Biochemist: The target is a lipocalin-like domain-containing protein.

Target sequence: MEFTGTWHIYEMSNWDEEYFNMEVQAYIEIDEKGNGEFQFGLVFGSIDGDIVKDGNGNKLEFTWEGNDECDEASGSGWLKLEGENELEGKIKMHNGDSSTVLARRA

Starting binder sequence: SEEERELERLAEELIREARGVPLRKMYPRAIERLRERGFTDPRLAKKALKYLLVKIRIAKEREAAAAQ

This is the structural model for those sequences.
């Protein structure tokens, strides 16, 4: 319920909207099991997640597989709820790039 | 205008550099190059960046199609 739904990314630490919204409105979509998908810019990922306890709240830890343009890509990340309609997290790509993300429920 | 011609030259330079380089890595290069070329007004820089990223993407798509 809490992570479930579609979230629109509005801030990333490594890119601005000229990149992350250039193909589609950047998003993270999560089902009730913590699985889902994201896309920002030309990076698409299928999320394999696990919801765990993190202090007083919940954290979705995940790995992902997908593509960056025509190349295969994969990595890991995490999401945390910040109130009812805010999501913060990090998306890390194998081979070095990572970015924090902020998203708002669609 | 002179700005438009400079932007076209910059696009050509970045397109050459983008061969084999993902667009997510070309993004910081484009920003740095715009700053170096005097595109420091935030509204102008934002529009110029969007233009550059689109031109690079189109060129990379054409290259990928030709390789098939």

Structural biologist: All the structures and binding effects we discuss are computed rather than measured.

Biochemist: Suppose the binder carries Y27E/K46R/L49A. Does it bind more poorly?

Structural biologist: Binder Tyr27 lies against target Trp15, Asp16 and Tyr19 and hydrogen-bonds to Asp16. Lys46 forms salt bridges with target Glu17 and Glu18, and Leu49 touches that same Glu18. Predicted binding is about as good as before, so the starting design remains the current lead. Glu27 keeps a hydrogen bond to the backbone of target Asp16 but brings like charges together, Arg46 pairs only with target Glu18, and Ala49 makes no steady contact. Binder Pro28 now meets target Trp15, which may offset some losses.

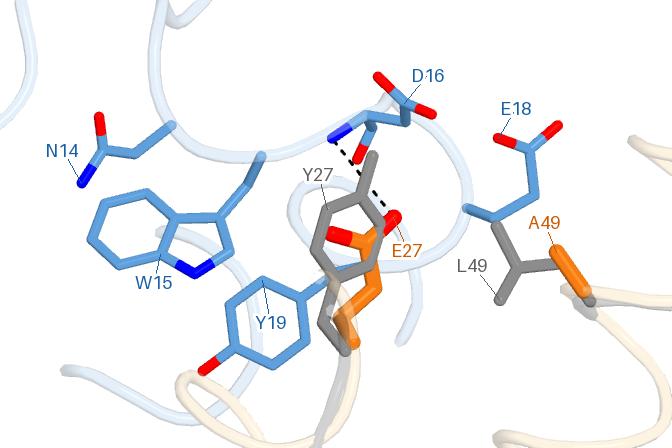
Y27E and L49A near target Trp15, Asp16, Glu18 and Tyr19, with old side chains gray, new ones orange and target residues blue. Dashes in these pictures mark polar contacts in a single prediction; the text goes by what most predictions agree on, which may be fewer bonds.

Biochemist: Is K46R alone worth pursuing?

Structural biologist: Lys46, on the binder's third helix, pairs with target Glu17 and Glu18. The mutant is predicted to bind worse, so lysine stays. Arginine keeps both salt bridges, and the contacts don't explain the loss.

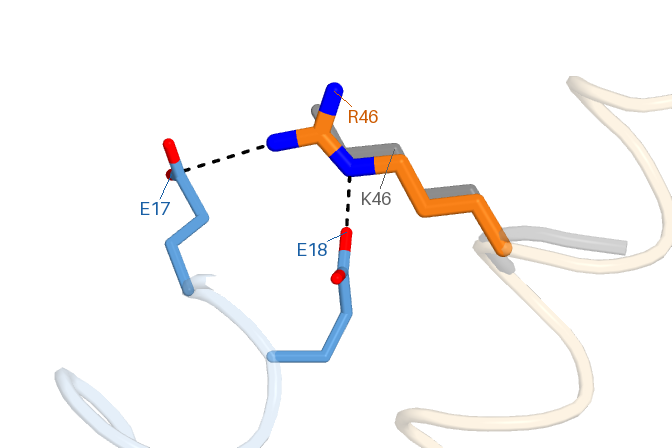
K46R beside target Glu17 and Glu18.

Biochemist: Is Y27N/K46Y/L53V likely to gain or lose affinity?

Structural biologist: Tyr27 hydrogen-bonds to target Asp16, Lys46 pairs with the two glutamates after it, and Leu53 rests on target Glu18 and Tyr19. A large loss is predicted, and the binder has no reliable placement. Removing a positive charge and shortening two contacting side chains could all contribute.

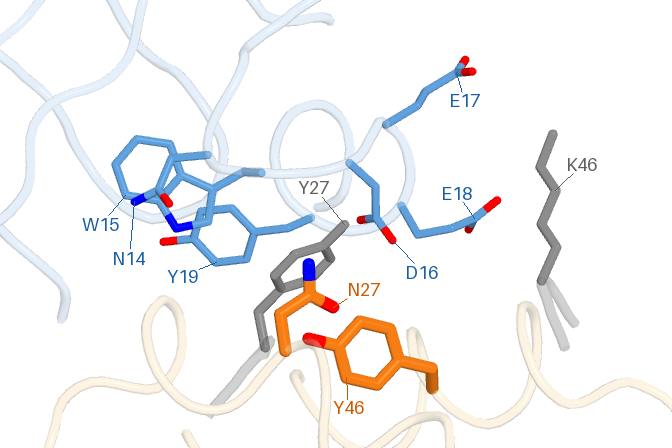
Y27N and K46Y with target Trp15, Asp16, Glu17, Glu18 and Tyr19.

Biochemist: Suppose R24W is present. Is this a poorer binder?

Structural biologist: Arg24, on the binder's second helix, lies against target Trp15, Tyr19 and Met93, makes a backbone hydrogen bond to Trp15, and forms salt bridges with target Asp68 and Asp97. Yes, predicted binding is far poorer, with no dependable bound arrangement. Tryptophan offers a broad surface but no charge, so it probably leaves both aspartates without a partner.

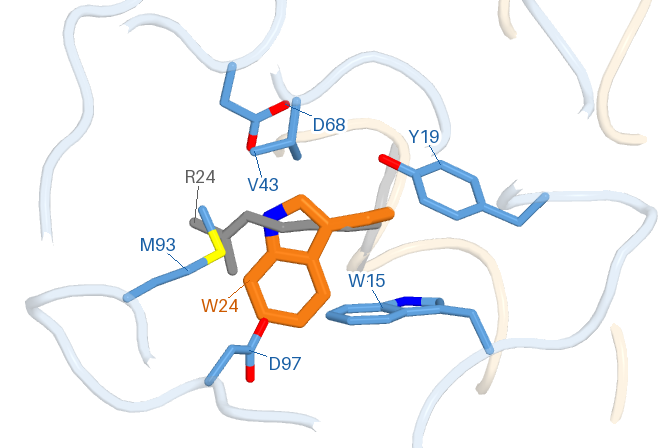
R24W overlaid on the earlier design's pose, among target Trp15, Tyr19, Asp68, Met93 and Asp97.

Biochemist: Is K46L/L53M/R57T worth pursuing for binding?

Structural biologist: All three sit on the binder's third helix. Lys46 and Leu53 cover target Glu17 through Tyr19, while Arg57 touches target Met22 and Leu42 and pairs with target Glu23. No, it is expected to bind far worse, and its contacts are uncertain. Losing two positive charges opposite an acidic surface is a plausible cause, though no single mutation can be blamed.

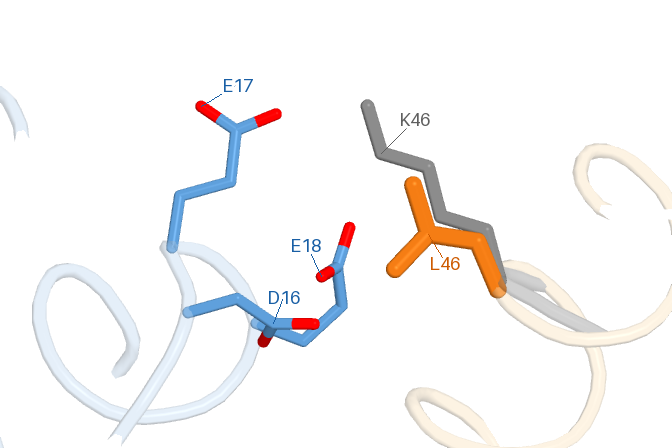
K46L superimposed on the earlier design's pose, near target Asp16, Glu17 and Glu18.

Biochemist: How do you assess R24M/K25Q/R57I: affinity gained or lost?

Structural biologist: Arg24 pairs with target Asp68 and Asp97, Lys25 with target Asp97, and Arg57 with target Glu23. The prediction is a large loss, without a convincing docked position. All three replacements are neutral, so the missing salt bridges are the likely reason.

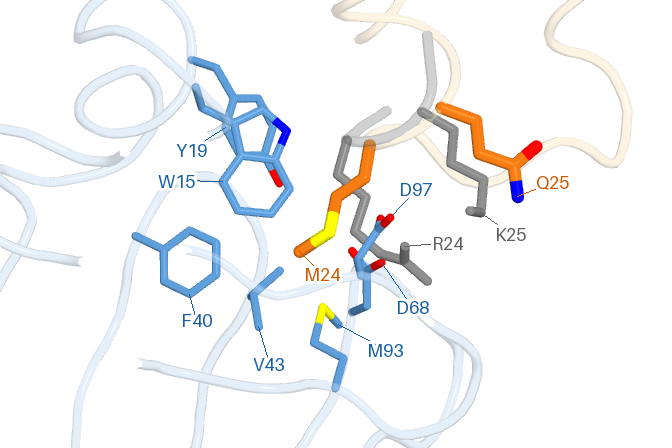
R24M and K25Q overlaid on the earlier design's pose, with target Trp15, Tyr19, Asp68 and Asp97.

Biochemist: With K25E/Y27W/K46H, would the binder be poorer?

Structural biologist: The two lysines pair with target Asp97, Glu17 and Glu18, and Tyr27 fits against target Trp15, Asp16 and Tyr19. Yes, it is predicted to be much poorer, and no trustworthy complex emerges. Glu25 may repel target Asp97, tryptophan may crowd its site, and a mostly neutral histidine is a weak substitute for lysine.

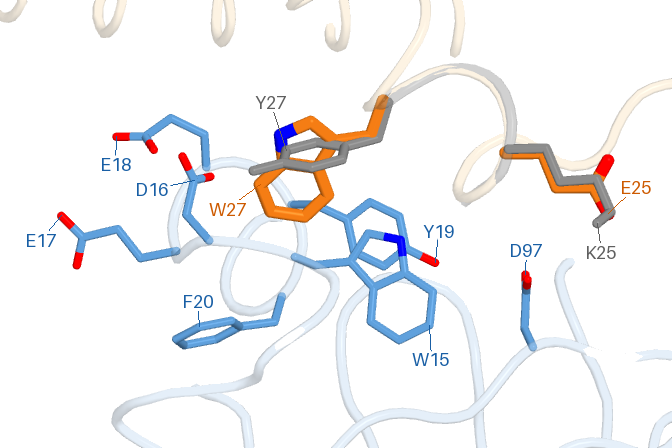
Y27W and K25E placed on the earlier design's pose, near target Trp15, Asp16, Tyr19 and Asp97.

Biochemist: Is L49F worth following up?

Structural biologist: Leu49, on the binder's third helix, leans on target Glu18. No, computed binding is far worse, and the binder's position is unresolved. Since alanine is tolerated here in Y27E/K46R/L49A, the trouble is probably the bulk of a rigid ring more than the loss of leucine.

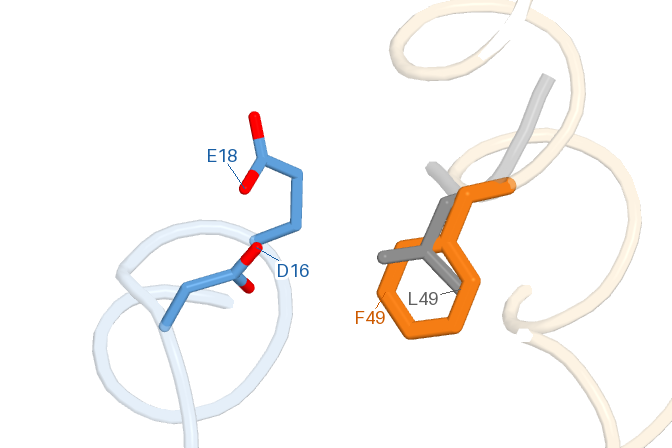
L49F next to target Asp16 and Glu18.

Biochemist: Would you expect K50R to gain or lose affinity?

Structural biologist: Lys50, on the same helix, only grazes target Glu18. A gain is predicted, and this mutant becomes the current lead. Arg50 lies against that glutamate and forms a salt bridge, perhaps because its longer side chain reaches the carboxylate more easily.

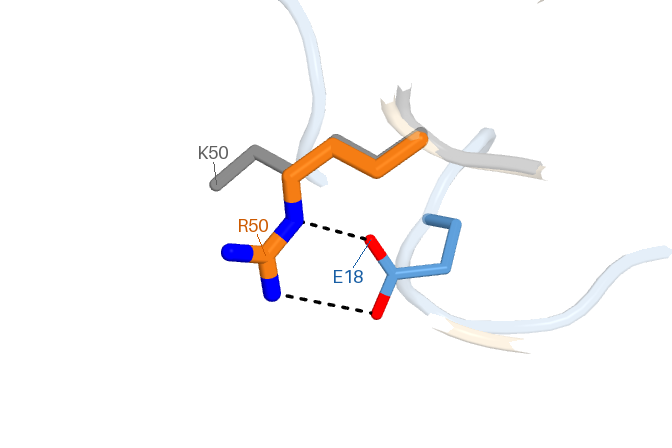
K50R beside target Glu18.

Biochemist: Suppose R24S is added to that lead. Does binding suffer?

Structural biologist: Arg24 still spans target Trp15, Tyr19 and Met93 and pairs with target Asp68 and Asp97. Yes, predicted binding suffers greatly, with no settled placement. Serine is short and neutral, so it presumably gives up both the packing and the salt bridges.

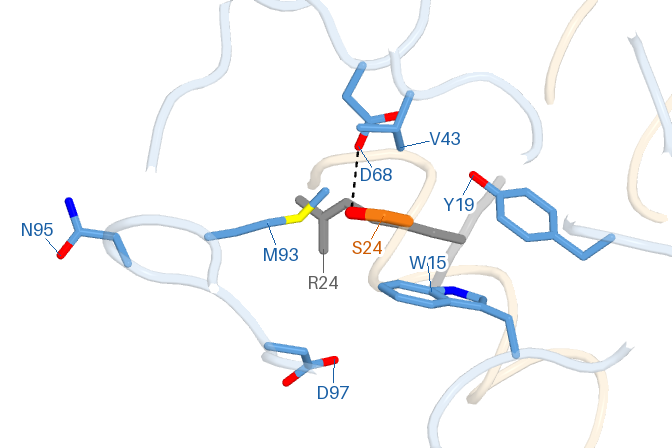
R24S among target Trp15, Tyr19, Asp68, Met93 and Asp97.

Biochemist: Is Y27Q worth pursuing?

Structural biologist: Tyr27, on the binder's second helix, contacts target Trp15, Asp16 and Tyr19, hydrogen-bonding to both the backbone and side chain of Asp16. Yes, the mutant is predicted to bind far better, and Y27Q joins K50R in the current lead. Glutamine keeps the same contacts, so they don't explain the gain. Possibly a slimmer, flexible amide makes those hydrogen bonds with less strain.

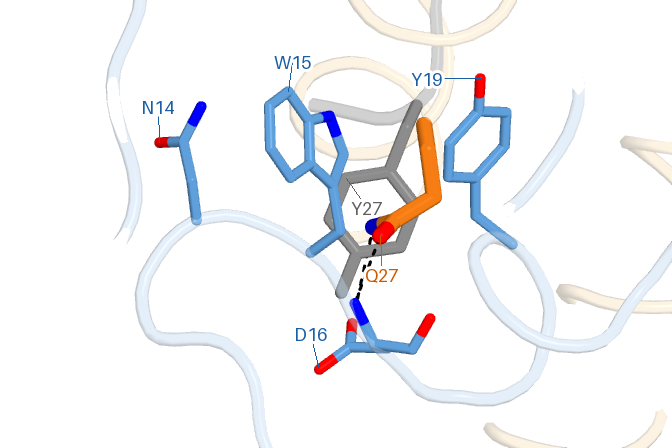
Y27Q with target Asn14, Trp15, Asp16 and Tyr19.

Biochemist: Is R24W/K46R/R50Y likely to raise or lower affinity?

Structural biologist: Arg24 pairs with target Asp68 and Asp97, Lys46 with target Glu17 and Glu18, and Arg50 with that same Glu18. Computed affinity falls sharply, and the new contacts can't be assigned. R24W alone causes a large predicted loss in the starting design, so it may be enough here too.

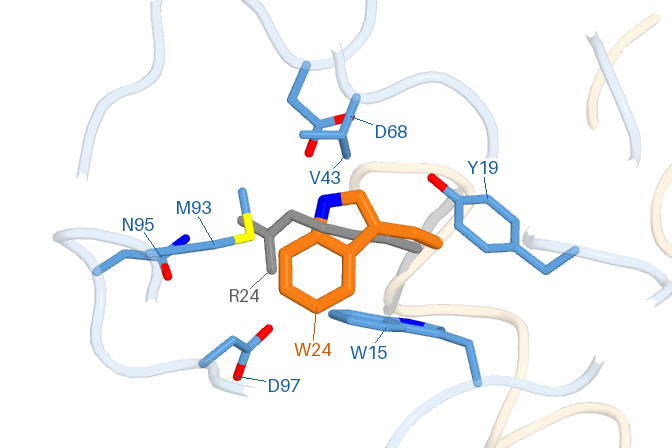
R24W superimposed on the earlier design's pose, with target Trp15, Tyr19, Asp68 and Asp97.

Biochemist: Suppose the mutations are L23H/Q27S/L53Y. Is the binder poorer?

Structural biologist: Binder Leu23 nestles against target Tyr19, Met22 and Leu42, with a backbone hydrogen bond to target Glu69. Gln27 bonds to target Asp16, and Leu53 touches target Glu18 and Tyr19. Yes, it is modelled as far poorer. His23 keeps leucine's contacts, but Ser27 touches only target Tyr19. Tyr53 adds a hydrogen bond to target Asp16, which binder Ile31 now touches too. These additions apparently can't make up for losing glutamine's hydrogen bonds or putting a polar ring on a hydrophobic patch, though the effects aren't separable.

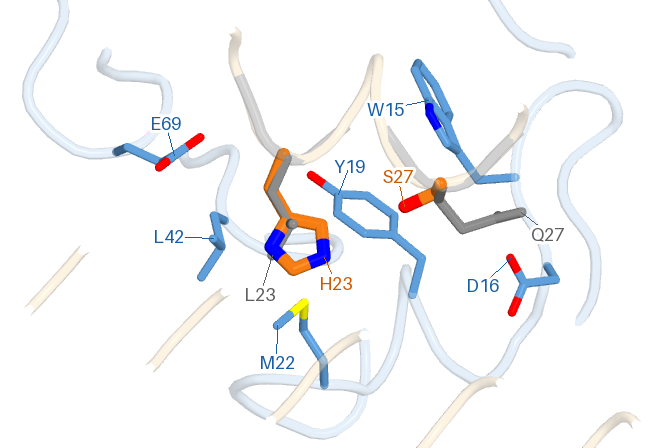
L23H and Q27S near target Asp16, Tyr19, Met22, Leu42 and Glu69.

Biochemist: Does R24Y/L49R/R57F merit pursuit for binding?

Structural biologist: Arg24 pairs with target Asp68 and Asp97, Leu49 touches target Glu18, and Arg57 reaches target Glu23 and Leu42. No, predicted binding is far worse, with no clear bound geometry. Aromatic rings can't replace the arginines' salt bridges, and a new charge at binder position 49 seems not to compensate.

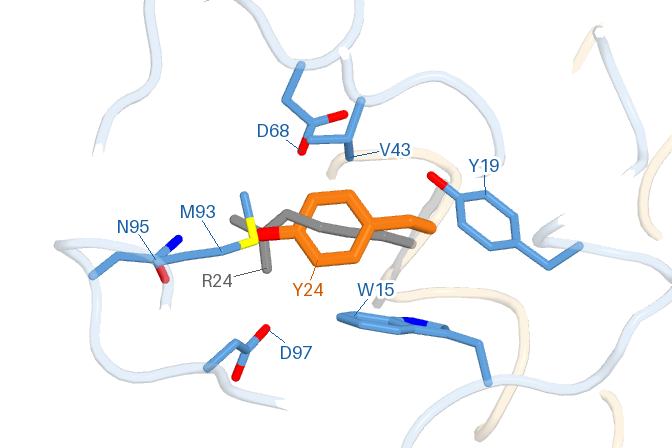
R24Y overlaid on the earlier design's pose, among target Trp15, Tyr19, Asp68 and Asp97.

Biochemist: Assess I31A/R50K/K60R. Is a gain or a loss more likely?

Structural biologist: Ile31, on the binder's second helix, just brushes target Asp16. On the third, Arg50 pairs with target Glu18 and Lys60 with target Glu69. A gain is predicted, making this the current lead. Ala31 still hardly meets the target, the restored Lys50 gives up the salt bridge, and Arg60 keeps the one to target Glu69. The contacts don't account for the improvement, and no single mutation can take credit, but Arg50 is evidently dispensable in this combination.

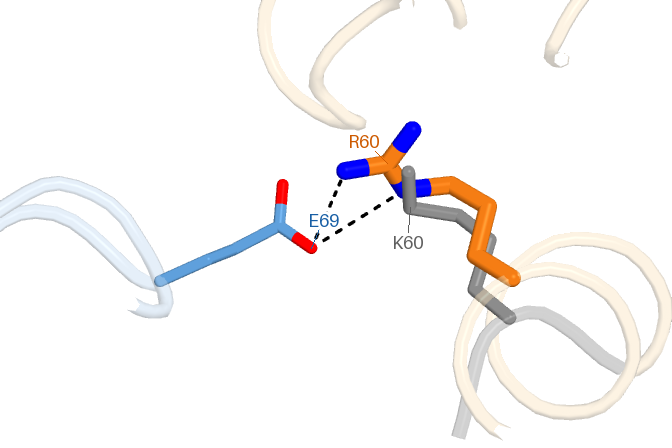
K60R beside target Glu69.

Biochemist: If L23R/R24I/R57M is present, does binding weaken?

Structural biologist: Binder Leu23 covers target Tyr19, Met22 and Leu42, while the two arginines pair with target Asp68, Asp97 and Glu23. Yes, a large weakening is predicted, with no credible docking, so the current lead stands. The mutant probably suffers from placing a charge on a hydrophobic patch while removing charges that face acids.

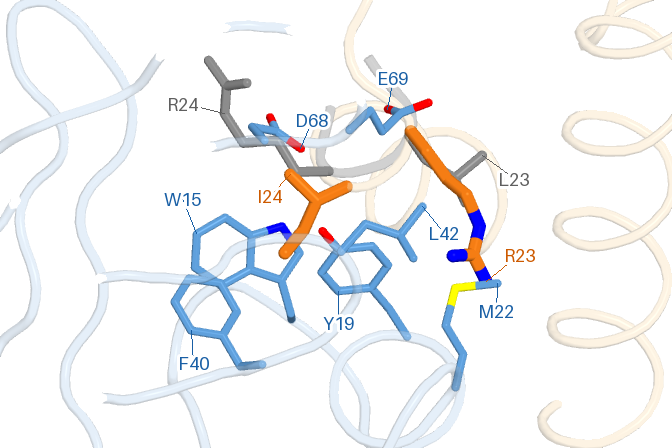
R24I and L23R placed on the earlier design's pose, near target Tyr19, Met22, Leu42, Asp68 and Glu69.

Biochemist: Which design is best overall?

Structural biologist: The one carrying Y27Q/I31A/K60R, with position 50 back to lysine. It is predicted to bind far better than the start, and its interface is modelled with confidence.

Final binder sequence: SEEERELERLAEELIREARGVPLRKMQPRAAERLRERGFTDPRLAKKALKYLLVKIRIAREREAAAAQ

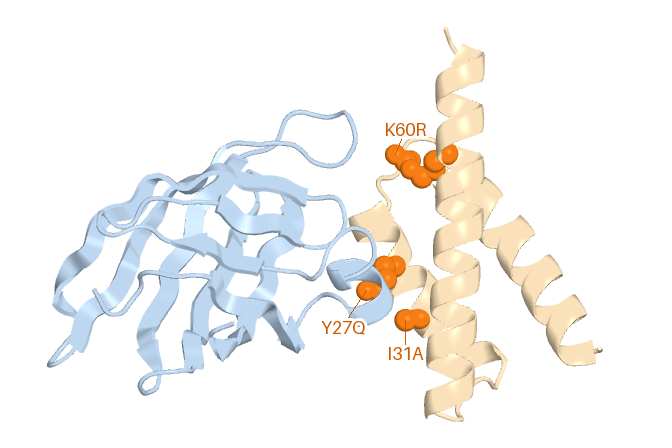
The whole final complex, with the target pale blue, the binder pale orange and side chains that differ from the start as orange spheres.

Biochemist: What does this target want from a binder?

Structural biologist: The predictions favor positive side chains around a small hydrophobic contact. Binder Arg24 appears central, combining packing on target Trp15, Tyr19 and Met93 with salt bridges to target Asp68 and Asp97. Binder Lys25, Lys46, Arg57 and Arg60 meet target Asp97, the Glu17 and Glu18 pair, Glu23 and Glu69, respectively. Binder Leu23 covers target Tyr19, Met22 and Leu42, while Leu49 and Leu53 lie along target Glu18. The evidence for binder positions 23, 25, 53, 57 and 60 comes only from contacts and combined mutations.

At binder position 27 the predictions favor glutamine, a neutral side chain long enough to hydrogen-bond to both the backbone and carboxylate of target Asp16. They disfavor replacing Arg24, putting phenylalanine at 49, and stripping or reversing the positive charges that face the target's acids. Even keeping the charge is no guarantee, since at binder position 46 they prefer lysine to arginine.